Fitting a nanobody to an acidic surface on a DUF4440 protein

A surface crowded with glutamates poses a chemical problem: carboxylates hold water tightly, and a binder that covers them must repay the loss of that water. The site here, on a DUF4440 domain-containing protein from Alphaproteobacteria, is such a surface, spread across helices and a neighbouring strand.

The target sequence: MEDERIWAMEEKLWHGGDEVYETLVDENVVMSLPSEPFLFTRDQAKEAVKNTPRWEEVSFSDTKVNRPHEGLIVIGYQVEAKRGEETYRCYASSTMMRRGHEDWTVVHHSQVVPPKAVVDA

The starting nanobody: QVQLVESGGGLVQAGGSLRLSCAASGFTFDVDLTAWYRQAPGKEREWVAAIIVNQDRERYADSVKGRFTISRDNAKNTVYLQMNSLKPEDTAVYYCNVLQRKSKKRSKFYWGQGTQVTVSA

Backbone model:
Amino acid sequence: MEDERIWAMEEKLWHGGDEVYETLVDENVVMSLPSEPFLFTRDQAKEAVKNTPRWEEVSFSDTKVNRPHEGLIVIGYQVEAKRGEETYRCYASSTMMRRGHEDWTVVHHSQVVPPKAVVDA
Amino acid sequence: QVQLVESGGGLVQAGGSLRLSCAASGFTFDVDLTAWYRQAPGKEREWVAAIIVNQDRERYADSVKGRFTISRDNAKNTVYLQMNSLKPEDTAVYYCNVLQRKSKKRSKFYWGQGTQVTVSA
């Protein structure tokens, strides 16, 4: 899968709701997010997005792509996401696996928000 | 800036059909994801259907499978929702949304203003 398609898929993860979680996210995905319950199943993540406003604009920077084997892609990046007056920044990573011809799914996603004490110090 | 305009709503008897349109105004239709959602009075907004362009897939909520069809006409910058065998419980304001890629690793997400569908018993 070409880099452009990797980042297009990741953009959908940040903006999407039911349609993305049902099509691009593995049933057994492992998600680690900075809000309760912190470790999310696919259904929990889908429900959480349903109850929150969608991100309106997303930008990725400091990007890394690792292809350790055919059919396995690991990415890392910094993200800035905006909605209304809110701005959210974190460092994120995802793992994508090929399941078939032109069929890729997210099997892992995590977000790290630097601790305030580390940022302020 | 992107404007999304839904049209084709109205009043129809149960068992009837309507075709909704979601037209992009003032921009080239360079979108990666388009979805329809609906919201009935006093209820949460719910997903109805989606097209994921780079996977060439249509997906539907269980409640509308076999009755609704989503399609896209790139030449007209328009997404359609064909609604057949309409039921009173389909009564809602229908919204389209799009995920637009602005450049590599930068994306924006838009909602339309909505179109009312009323299905009488």

All structures and outcomes here are computed, not measured, with each effect judged by comparing predicted interfaces. Each round makes substitutions in the incumbent, the best design so far.

At the start, the binder's CDR1, CDR2 and nearby framework gather around target K12, E19 and T23. Its CDR3 runs along the target's strand, with binder K105, S107 and F109 making backbone hydrogen bonds to target F60, V58 and E56, respectively.

In round 1, R101V+S107L is predicted to weaken binding greatly. In the incumbent's CDR3, R101 forms salt bridges with target E4 and E11 and rests on A8, while S107 lies against target E11 and hydrogen bonds to H15. The variant cannot be placed reliably on the target. Lost charge or added bulk could be responsible, but the pair does not separate them.

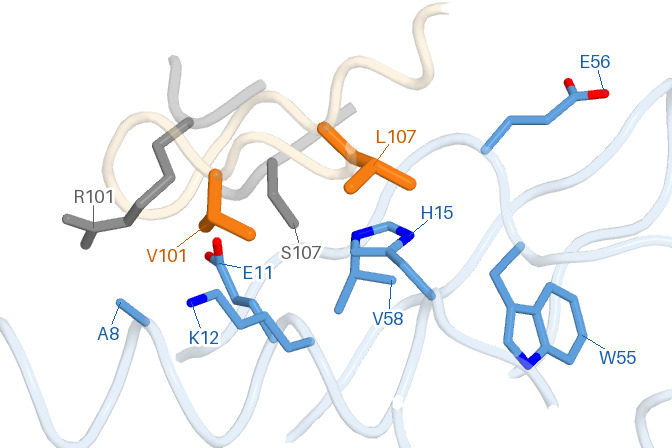
R101V+S107L, with old side chains in gray, new ones in orange and target residues, including A8, E11, H15 and V58, in blue. These views use one predicted model apiece and draw its polar contacts as dashes; the text follows the consensus of the predictions, so the two can differ.

Round 2 tries S107N+F109W, which in this model appears to leave the binder far worse at binding the target. Binder F109, also in CDR3, ordinarily lies against target H15, R54 and E56. Both replacements are larger and may crowd the area around H15, though there is no dependable complex to inspect.

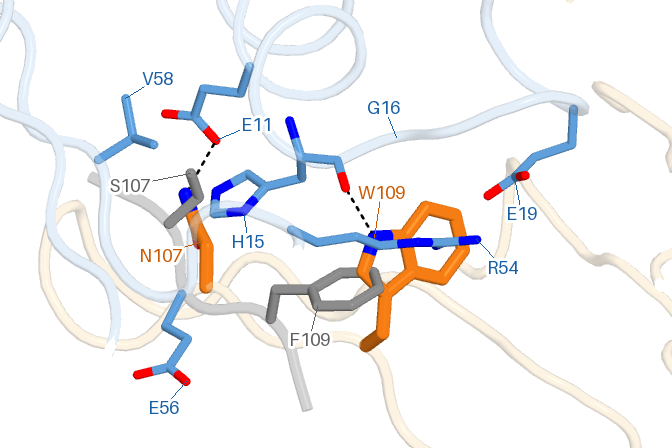
S107N+F109W beside target E11, H15, R54, E56 and V58.

Round 3 makes F109T, and the takeaway is that predicted binding deteriorates. Threonine keeps the backbone hydrogen bond to target E56 and still touches H15, but loses the packing against R54 and E56. The phenyl ring probably supplies a broad face that a short side chain cannot replace.

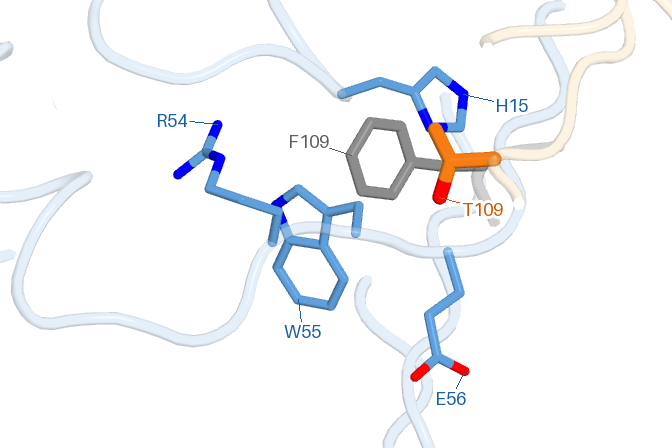
F109T beside target H15, R54, W55 and E56.

The S107L change, alone in round 4, badly hurts modelled binding. No trustworthy pose emerges, so this substitution is damaging even with binder R101 intact. Leucine lacks the hydroxyl that can bond to target H15, and it may be too large where the backbones run close together.

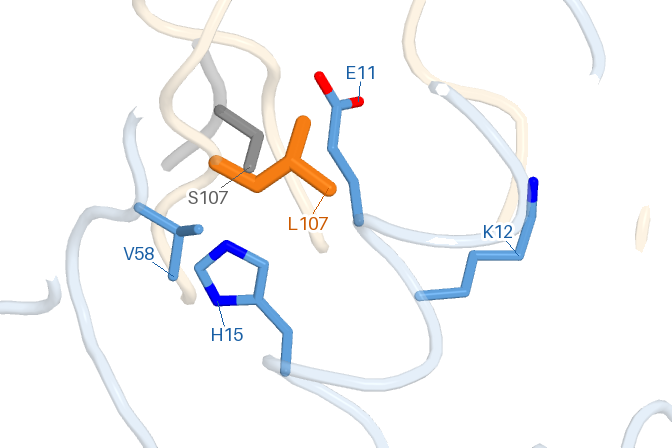
S107L laid onto the earlier design's pose, with target E11, K12, H15 and V58.

In round 5, L33N+K108Q sharply weakens predicted binding. Binder L33 in CDR1 had rested against target E19, and K108 in CDR3 against target E57, but the variant's placement is uncertain. It gives up both a nonpolar contact and a positive charge near a carboxylate, and either could matter.

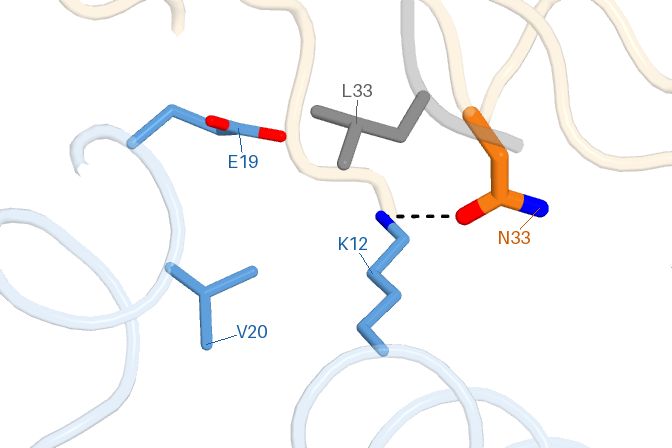
L33N beside target K12, E19 and V20.

Round 6 brings L33E, which appears to leave the modelled binder far worse at binding. The leucine contact with target E19 gives way to an unresolved arrangement. A plausible reading is that glutamate puts one carboxylate beside another, adding repulsion to the cost of shedding water.

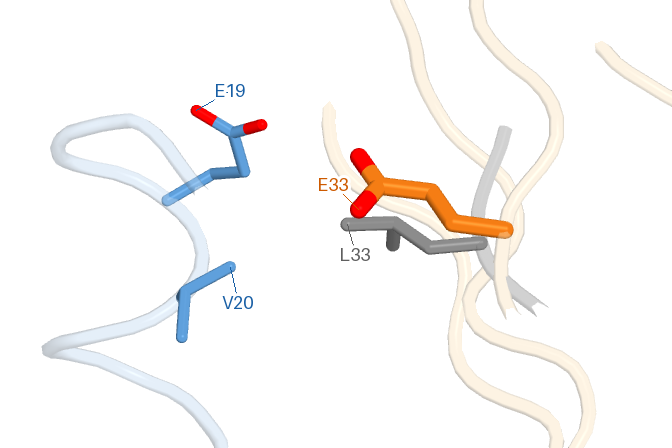
L33E beside target E19 and V20.

For S107N alone, in round 7, the takeaway is that computed binding deteriorates severely. The model finds no convincing way to dock the variant. Asparagine can form hydrogen bonds, so polarity seems insufficient here. Taken with leucine, it suggests that the space by target E11, H15 and V58 calls for serine's small size and geometry.

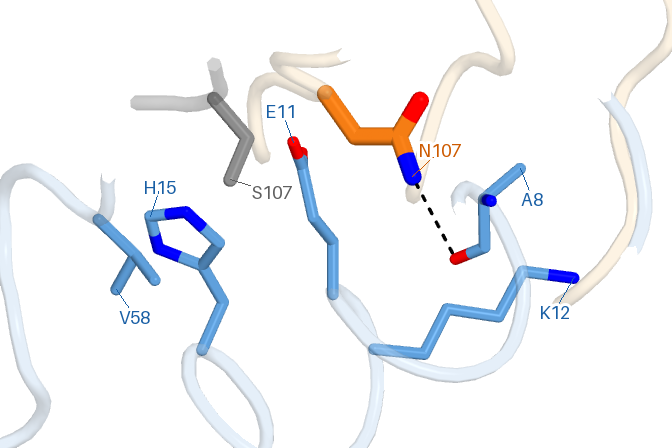
S107N beside target A8, E11, K12, H15 and V58.

The R101Q change in round 8 hurts predicted binding. Arginine's salt bridges to target E4 and E11 disappear, and glutamine only grazes A8 and E11. Elsewhere, binder W111 loses its contact with target R54. A shorter, neutral side chain presumably cannot satisfy this acidic stretch of helix.

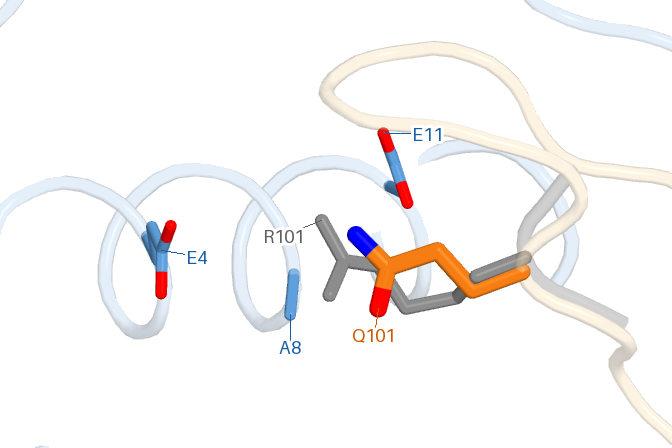
R101Q beside target E4, A8 and E11.

In round 9, R59S+S107N is expected to weaken binding greatly. Binder R59 in CDR2 had made a salt bridge and a backbone hydrogen bond with target E22 while leaning on T23, and the variant has no well-defined placement. Since S107N is already so costly alone, this says little about R59S.

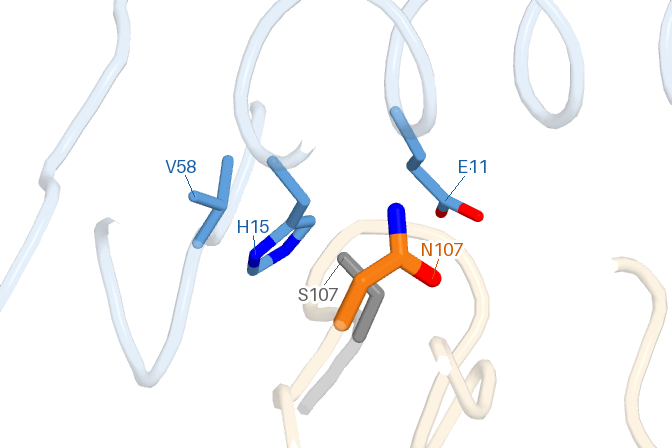
S107N laid onto the earlier design's pose, with target E11, H15 and V58.

Round 10 tries L33V, which in this model leaves the binder about as good as before. Valine touches target K12 where leucine touched E19, so a smaller aliphatic group seems to trade one contact for a comparable one. The starting design remains the incumbent.

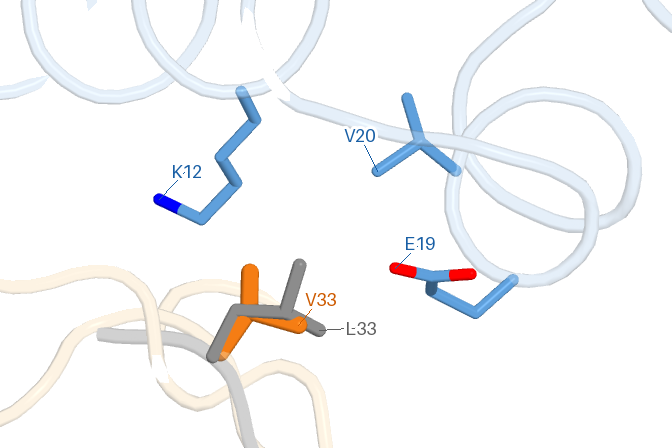
L33V beside target K12, E19 and V20.

Round 11 makes R106K+K108R in CDR3, and the takeaway is that predicted binding improves. Binder position 106 keeps its backbone hydrogen bond to target E11, but its salt bridge with E57 becomes a packing contact. Position 108 does the reverse, gaining a salt bridge to E57. Binder R101 also adds packing against target E11, although binder D32 now sits near that like charge. Arginine may reach E57 more favorably from 108, but neither substitution can be credited alone. Both are carried forward in the new incumbent.

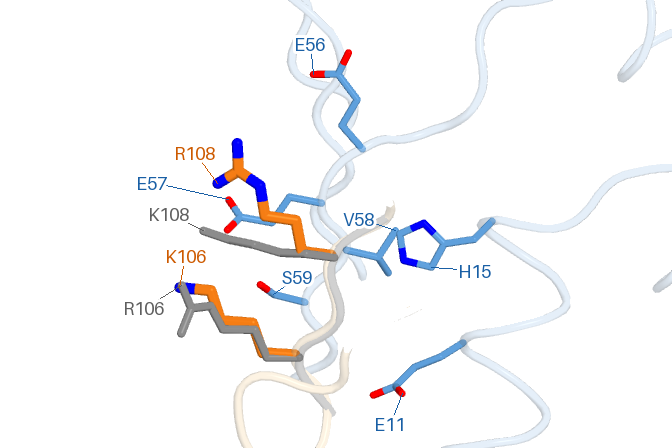
R106K+K108R beside target E11, H15 and E56 through S59.

The L33F change in round 12 hurts modelled binding severely. The ring touches target K12, E19 and V20, yet binder I52 loses its own contact with K12. Binder D32 also moves clear of target E11, which should be harmless. These contacts do not explain so large a drop, though the ring may be crowding its neighbour.

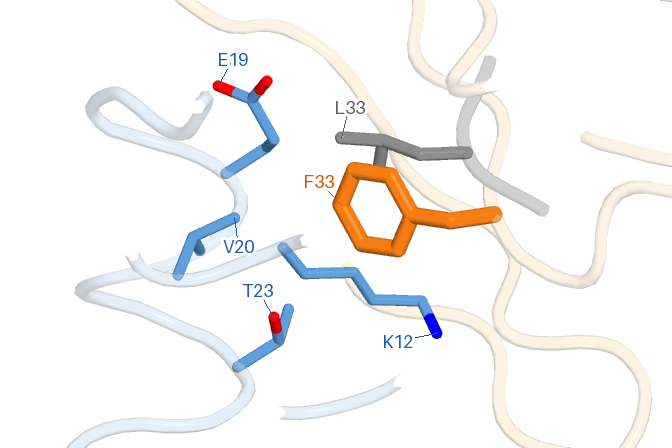
L33F beside target K12, E19, V20 and T23.

In round 13, A50R greatly weakens predicted binding. Binder A50 in CDR2 sits directly against target E19, and with arginine there no credible complex forms. Opposite charges help only when they fit, and a space occupied by a methyl group probably cannot hold so long a side chain.

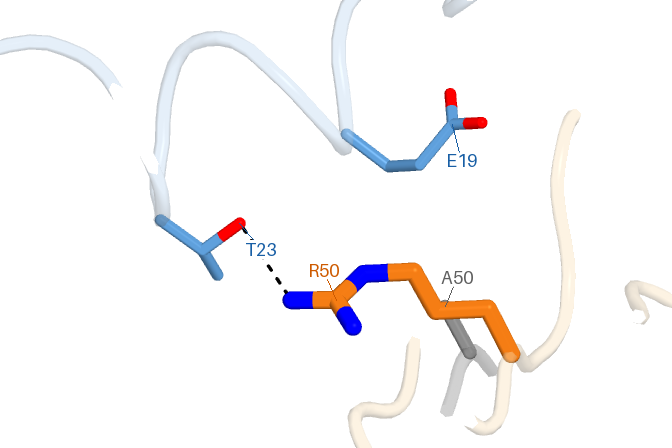
A50R beside target E19 and T23.

Round 14 brings R108Q, which appears to leave the modelled binder worse at binding. The salt bridge to target E57 is lost, and glutamine merely brushes H15, E56 and E57. Binder R57 gains a salt bridge to target D103 and a hydrogen bond to the T23 backbone, evidently without making up the difference. This supports a positive charge at 108, and the incumbent keeps its arginine.

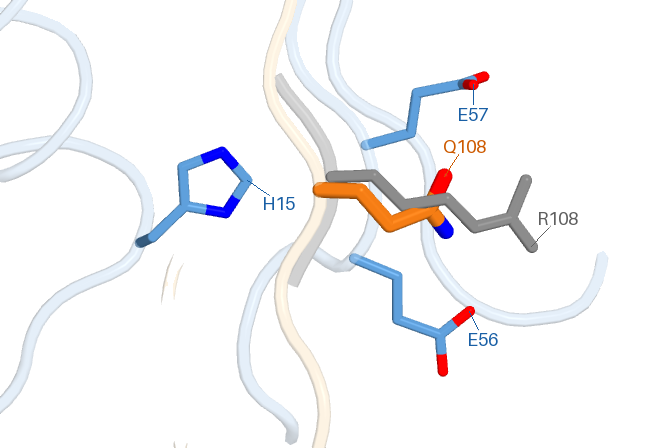
R108Q beside target H15, E56 and E57.

For I52F, in round 15, the takeaway is that predicted binding improves greatly. In CDR2, isoleucine touched target K12, T23 and L24, and phenylalanine keeps these while reaching E19 and V20. Binder R59 gains a hydrogen bond to target T23, and binder D32 no longer lies close to target E11. The ring probably fills a nonpolar patch formed by V20, L24 and the carbon portions of their polar neighbours. This variant becomes the incumbent.

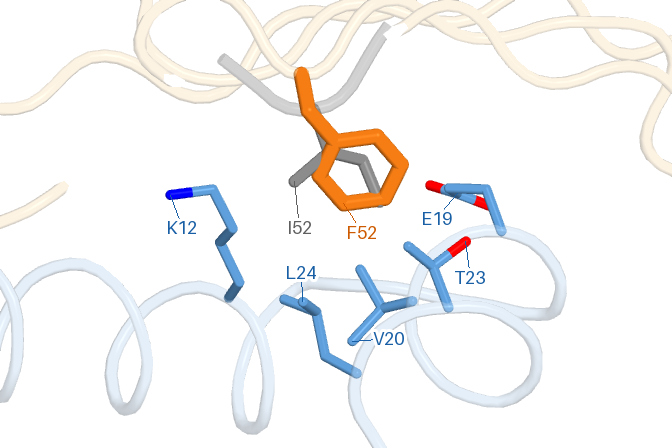
I52F beside target K12, E19, V20, T23 and L24.

The best design overall carries I52F+R106K+K108R. Its interface is modelled with confidence, and it is predicted to bind far better than the starting nanobody.

Its sequence: QVQLVESGGGLVQAGGSLRLSCAASGFTFDVDLTAWYRQAPGKEREWVAAIFVNQDRERYADSVKGRFTISRDNAKNTVYLQMNSLKPEDTAVYYCNVLQRKSKKKSRFYWGQGTQVTVSA

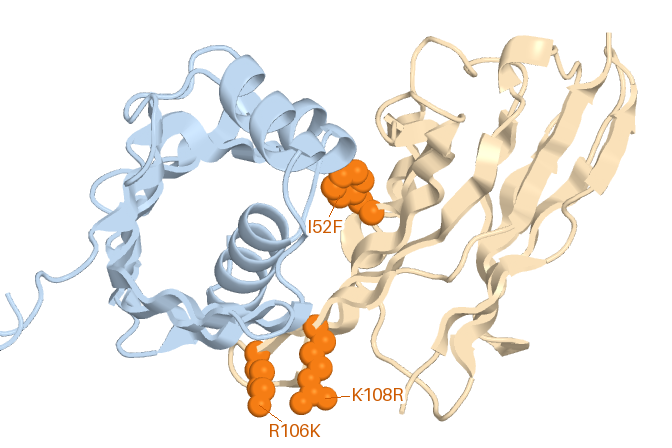
The whole final complex, with the target in pale blue, the binder in pale orange and the I52F, R106K and K108R side chains as orange spheres.

Against this target, the predictions favor long, positive side chains where acids are within reach: binder R101 for target E4 and E11, and K106 with R108 for target E57, which both engage through salt bridges in the final model. Along the paired strand, they favor a small serine at binder 107 and phenylalanine at 109, against target H15 and R54. Over the helical patch around target V20, they favor an aromatic ring at binder 52, a modest aliphatic residue such as leucine or valine at 33, and alanine at 50. They disfavor glutamine at 101 or 108, larger residues at 107, threonine at 109, an acid or a ring at 33, and arginine at 50, even with a target glutamate beside it.